# Fitting a minibinder to a DUF111 protein from Caldivirga

The target, a DUF111 family protein from Caldivirga, poses a mixed chemical problem. Its binding site combines helices bearing nonpolar and charged side chains with loops that offer both greasy surfaces and hydrogen-bonding groups. A binder must cover the nonpolar parts while compensating any polar group it takes away from water.

Target sequence: MDLDYGGLGRQIDSMIRLSVLRNLEDLESSVEGVVEIIAEALNVERPRVIATVNEVNECGRFDAGLCSTVMGLYVVNNPTIIINYRANLTTLLHLLAHHLQALEVGRNRYVQVRDAEELRLPWDVRPLEVNATVRSIRLAKGIPQRVFKVWNEEVRPVSKRIEEAVNRVRALMVHLSKGVESAMANNWTY

Starting minibinder, 66 residues: MKKTYEVDFDAGTVTDAETKELVAFVDPDDNDDPYNPGDLVVIGDVSDAVILDIHRAVLEAKARLN

Co-folded model of the target and the binder:
Amino acid sequence: MDLDYGGLGRQIDSMIRLSVLRNLEDLESSVEGVVEIIAEALNVERPRVIATVNEVNECGRFDAGLCSTVMGLYVVNNPTIIINYRANLTTLLHLLAHHLQALEVGRNRYVQVRDAEELRLPWDVRPLEVNATVRSIRLAKGIPQRVFKVWNEEVRPVSKRIEEAVNRVRALMVHLSKGVESAMANNWTY
Amino acid sequence: MKKTYEVDFDAGTVTDAETKELVAFVDPDDNDDPYNPGDLVVIGDVSDAVILDIHRAVLEAKARLN
């Protein structure tokens, strides 16, 4: 009686991926809670939050070939923060700094300036990004103390569970690839 | 003379290299984003230029770990 090891591996993979999706919902809810605390303290509109396992790339036209990965993206329409599960509080505060920039100068003006800077400058010298870096550091000093507690006690544990599940999927995919290679080698031994 | 900073990730500190004054706390996380210093808390009411110099020093020190 032949066991279907490929089928078992696919079933386990599906269960782990479903767990990742559930943990992403928890991450999204936890980060939304942090954003709500900060937005209330700043008396500003709360942006939406989308959590992802995907690397979020933000490449300007000038530096497209030098982009690596970034852990988040601020989308000005229906203002939304997209955040990778590995992002830290610094990433979140940087994206909130962009939200504040957009609120202060207006959405259309913010987009015009952002697009012009992305066309002409590397990320680390764009005035909007330099400003967001400074503001994120100043925000960290001025936000309610409980934000750090919520981040460490509610957000980070979920991020770690997602990371563990992602690593198990990667390890399983490597194992399945070796099993397929072995089966093909046995059939090909002619 | 341009200020330089010593970054000690084991202690979680950033100090002025000349005066040895503590200027920031840093907790480097385990992500490999080259634009993210980890959790950085700058001490005192300092200028934007000082904040950016500290931020750059931490990013440079993080890059040396990789």

All structures and binding outcomes here come from computation, and none from measurement.

In the starting model, the binder's helix lies against target Val130, Thr133, Val134, Ile137 and Arg138, while an aspartate-rich binder loop meets target Arg86, Asn88 and Thr90. Each mutant is built from, and compared with, the best design so far, called the reference.

## 1. Leu40Ala

The predicted binding outlook for Leu40Ala is strongly negative. Binder Leu40 sits on a strand and only grazes target Thr90 and Ile137. The mutant cannot be placed reliably on the target. Such light contacts hardly explain the loss, so leucine may also support the binder's own fold. The starting design remains the reference.

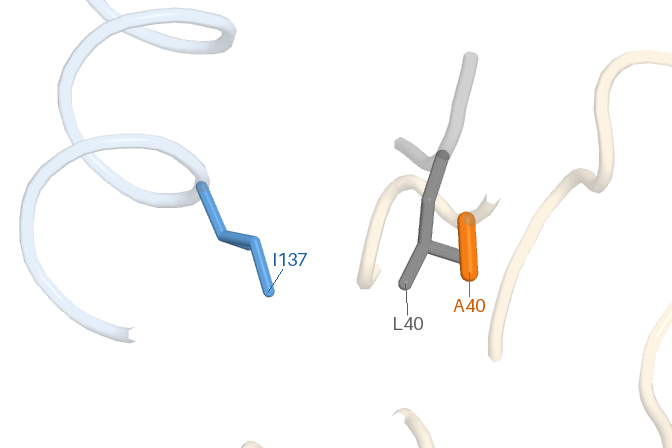
Leu40Ala is overlaid on the reference pose near target Ile137, with the old side chain gray, the new one orange and the target residue blue. Here and below, any dashes link polar atoms that lie close in one sampled model; some don't hold up in repeat predictions, and the text doesn't count them.

## 2. Pro34Glu

When you put Pro34Glu into the binder, predicted affinity falls. This loop proline makes marginal contact with target Thr69, and the mutant has no dependable bound model. Proline restricts the backbone, so replacing it may loosen a useful loop shape. Pro34 stays.

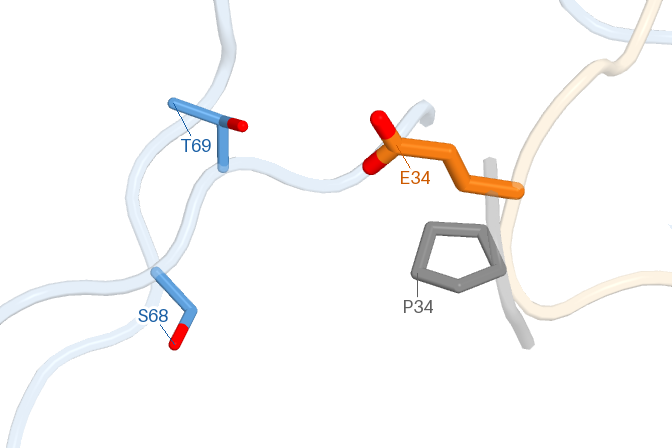
Pro34Glu is shown beside target Ser68 and Thr69.

## 3. Pro37Asp

For Pro37Asp, computed affinity is essentially unaltered. The loop proline rests against target Thr90, whereas aspartate only brushes that residue and target Ile137. Elsewhere, binder Asp29 gains a salt bridge to target Arg156, perhaps offsetting the lost packing. The substitution is not kept.

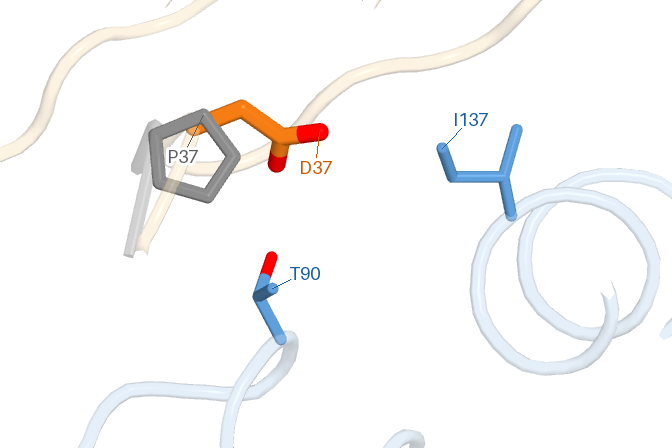
Pro37Asp is shown with target Thr90 and Ile137.

## 4. Asp27Glu + Asp32Pro

Asp27Glu + Asp32Pro renders the design a stronger binder in the prediction. On a binder strand, Asp27 scarcely reaches target Arg156, while glutamate, one methylene longer, forms a salt bridge with it. In the loop, position 32 trades a salt bridge to target Arg86 for nonpolar contact with target Met71. Either substitution could account for the gain. This mutant becomes the reference.

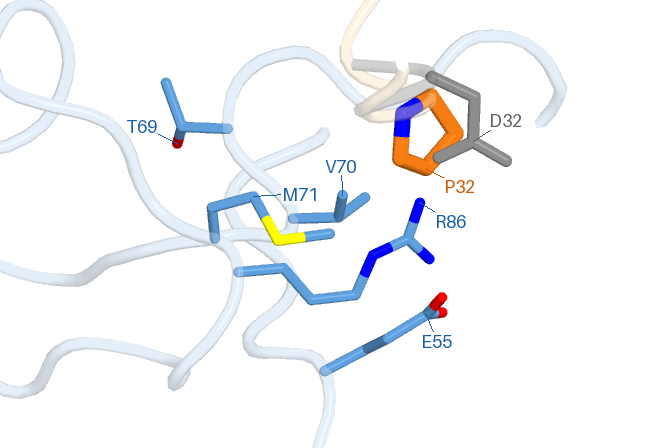
Asp32Pro is shown among target Glu55, Thr69, Val70, Met71 and Arg86.

## 5. Val41Ile

The Val41Ile mutant is predicted to bind more strongly than the reference. Valine at this strand position has no consistent target contact, but isoleucine nestles against target Ala140 and Phe148. Its extra carbon plausibly closes a gap to this nonpolar patch. Binder Asp39 also gains a salt bridge to target Arg156. Val41Ile is carried forward.

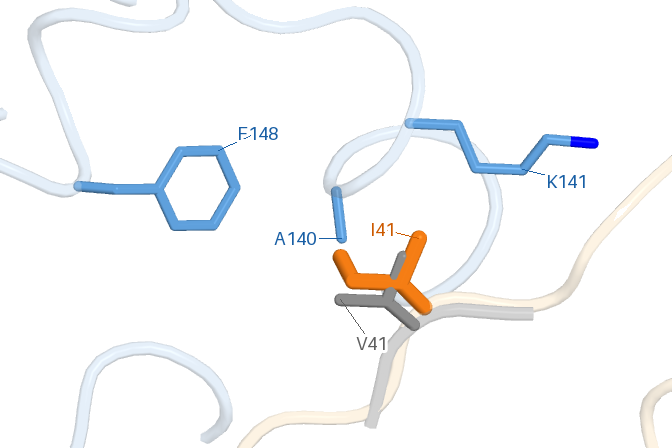
Val41Ile is shown with target Ala140, Lys141 and Phe148.

## 6. Tyr35Phe

The computed binding outlook for Tyr35Phe is neutral. The loop tyrosine lies against target Trp123 and Asp124, and phenylalanine keeps only the tryptophan contact. This suggests that the hydroxyl adds little. The reference retains tyrosine.

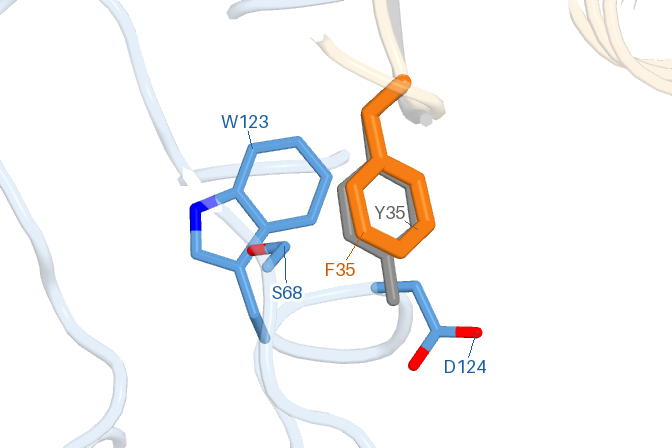
Tyr35Phe is shown near target Ser68, Trp123 and Asp124.

## 7. Asp29Gln + Ile51Asn

With Asp29Gln + Ile51Asn in the binder, predicted affinity falls sharply. In the reference, loop residue Asp29 hydrogen-bonds to target Asn88, and helix residue Ile51 sits against target Val134, Ile137 and Arg138. No trustworthy pose emerges for the mutant. A polar amide probably suits that largely nonpolar helical contact poorly, although the two substitutions are not separated here. Both are discarded.

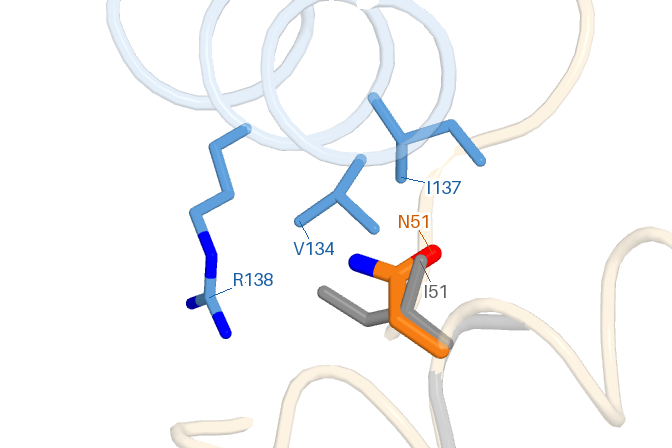
Ile51Asn is overlaid on the reference pose beside target Val134, Ile137 and Arg138.

## 8. Asp33Leu

For Asp33Leu, modelled affinity is compromised. The loop aspartate only skims target Met71, while leucine settles against target Thr69 and Met71. However, binder Asp39 loses its salt bridge to target Arg156, so the added packing may come at a cost elsewhere. Asp33 stays.

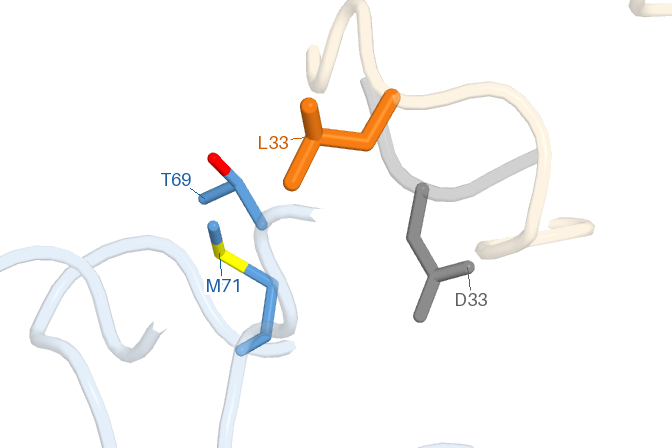
Asp33Leu is shown with target Thr69 and Met71.

## 9. Asp29Ala

Asp29Ala makes the binder far more potent in predicted binding. Alanine gives up the hydrogen bond to target Asn88 and most of that contact, and binder Asn36 loses its packing against target Thr90. In exchange, binder Asn31 meets target Met71 and Arg86, and binder Pro32 reaches target Thr69. A small, uncharged residue may let this acidic loop settle more favorably. This mutant is the new reference.

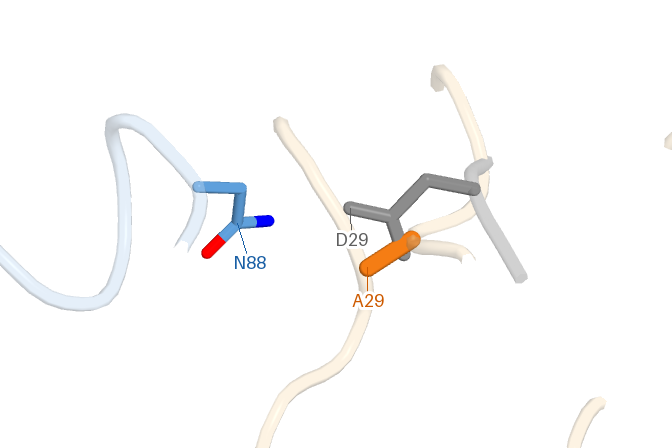
Asp29Ala is shown beside target Asn88.

## 10. Gly44Gln

The Gly44Gln mutant is expected to bind about as strongly as the reference. Both loop residues hydrogen-bond to target Lys141 through their backbone, which probably explains the tolerance. Binder Asp45 gains a salt bridge to the same lysine without evident benefit. Glycine is retained.

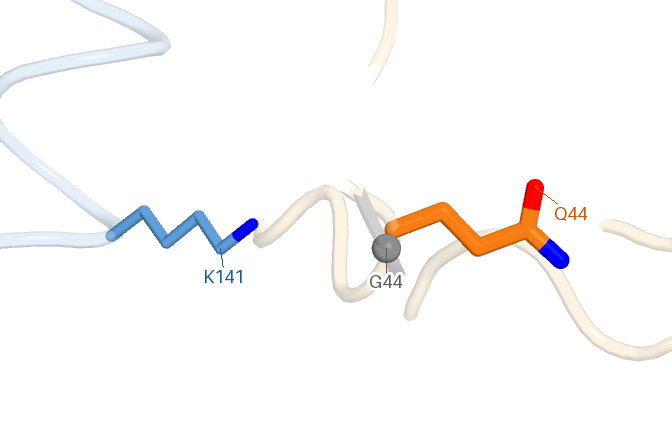
Gly44Gln is shown with target Lys141.

## 11. Glu27Arg + Asp45Ser

The predicted binding outlook for Glu27Arg + Asp45Ser is very poor. Binder position 27 loses its salt bridge to target Arg156, while loop position 45 stays in faint contact with target Lys141. Binder Pro32 also leaves target Thr69, and binder Asp39 loses its packing against target Asn88 and its hydrogen bond to the backbone of target Leu89. Repulsion between the arginines could shift the interface, though the serine may contribute. Neither substitution is kept.

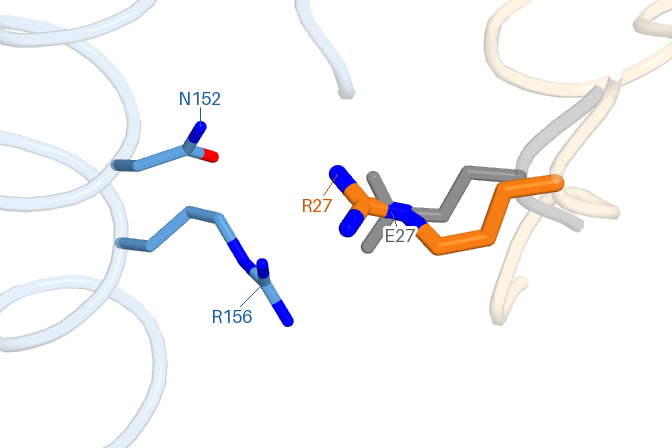
Glu27Arg is shown near target Asn152 and Arg156.

## 12. Pro32Thr + Pro34His

When you introduce Pro32Thr + Pro34His, computed affinity drops steeply. Binder Pro32 fits against target Thr69 and Met71, whereas threonine merely grazes target Met71 and Arg86. Histidine loses the light touch of binder Pro34 on target Thr69. Binder Asp33 and Asn36 gain contacts with target Met71 and Thr90, respectively, but removing both prolines may leave the loop too flexible. The reference stands.

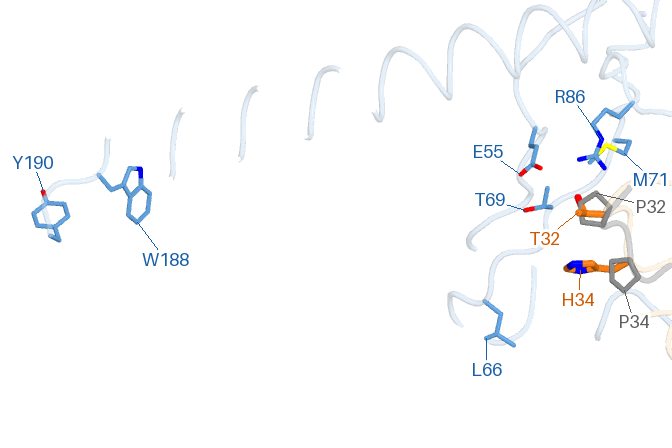
Pro32Thr + Pro34His is shown among target residues including Thr69, Met71 and Arg86.

## 13. Asp30Ile

For Asp30Ile, predicted affinity is severely compromised. Binder Asp30 lies near target Glu163, so isoleucine removes a potential repulsion. Yet the backbone hydrogen bond to target Arg86 disappears too, as does the contact between binder Pro32 and target Thr69. A branched, greasy side chain may favor a different loop shape. Asp30 stays.

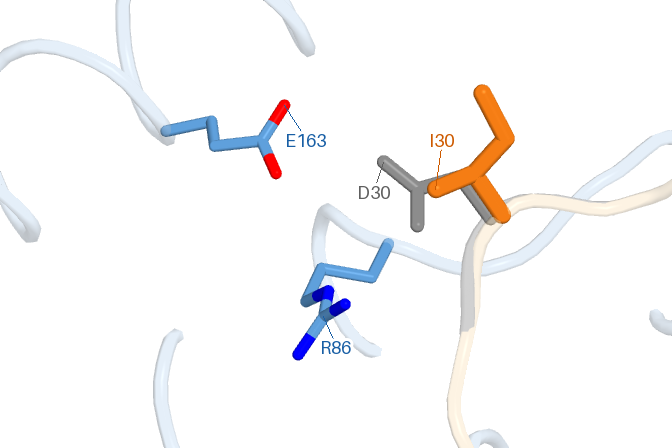
Asp30Ile is shown with target Arg86 and Glu163.

## 14. Glu27Val

Glu27Val leaves predicted binding neither clearly stronger nor weaker. Valine loses the salt bridge to target Arg156 and finds no lasting replacement. The bridge therefore seems dispensable, which points indirectly to Asp32Pro as the useful substitution in mutant 4. It also suggests that mutant 11 suffers from more than a missing bridge. The reference keeps glutamate.

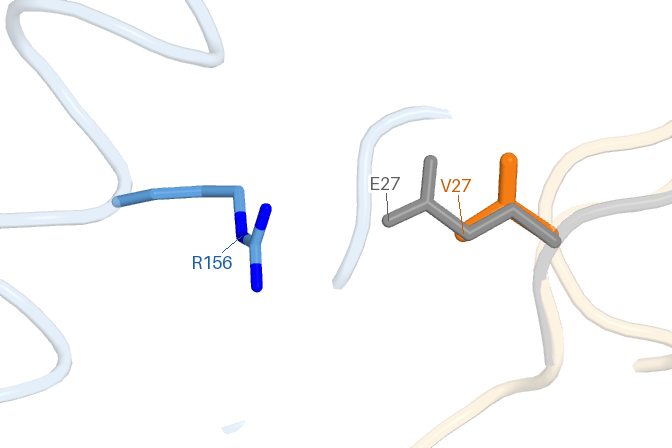
Glu27Val is shown beside target Arg156.

## 15. Asp39Tyr

The Asp39Tyr mutant is predicted to bind far less strongly than the reference. From its strand, binder Asp39 hydrogen-bonds to target Asn88 and Thr90, and to the backbone of target Leu89 and Thr90. Tyrosine simply leans on target Leu89. Its bulky ring apparently cannot replace a compact carboxylate that accepts hydrogen bonds from several directions. The substitution is rejected.

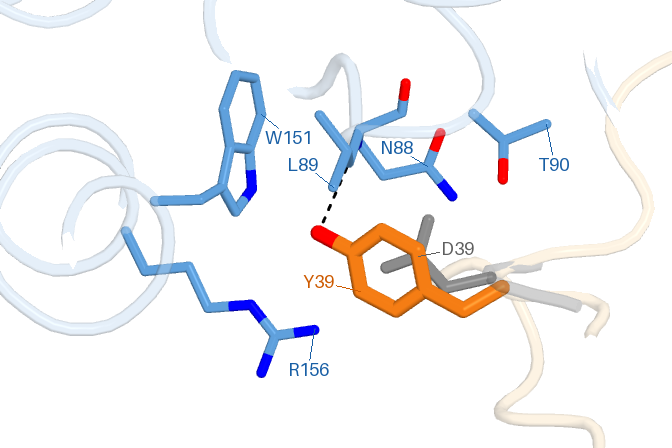
Asp39Tyr is shown with target Asn88, Leu89, Thr90, Trp151 and Arg156.

## What this target wants

The best design overall is mutant 9, which carries Asp27Glu + Asp29Ala + Asp32Pro + Val41Ile. It has a confidently modelled interface and is predicted to bind far better than the starting design.

Final sequence: MKKTYEVDFDAGTVTDAETKELVAFVEPADNPDPYNPGDLIVIGDVSDAVILDIHRAVLEAKARLN

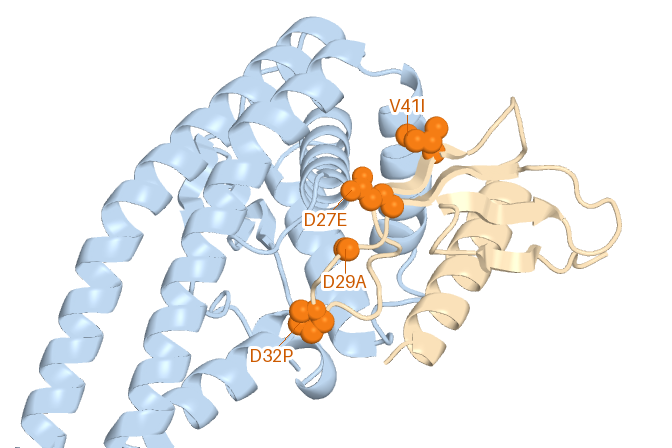
The final complex shows the target in pale blue and the binder in pale orange, with side chains that differ from the start as orange spheres.

Against the target's helices, the predictions favor sizeable aliphatic side chains: binder Leu40 on target Ile137, binder Ile41 on target Ala140 and Phe148, and probably binder Ile51 on target Val134 and Ile137. Opposite target Asn88 to Thr90, they favor the compact hydrogen-bond acceptor at binder Asp39.

In the binder loop, they favor a small alanine at 29, aspartates at 30 and 33, proline at 34 and probably proline at 32, which faces target Thr69 and Met71. The binder tolerates Val27, Phe35, Asp37 and Gln44 individually.

The models argue against shrinking binder Leu40, putting a bulky ring at 39, or placing large greasy residues at 30 or 33. Less certainly, they disfavor positive charge at 27 and polarity at 51. Above all, they appear to favor a well-seated loop, even at the price of an individual hydrogen bond or salt bridge.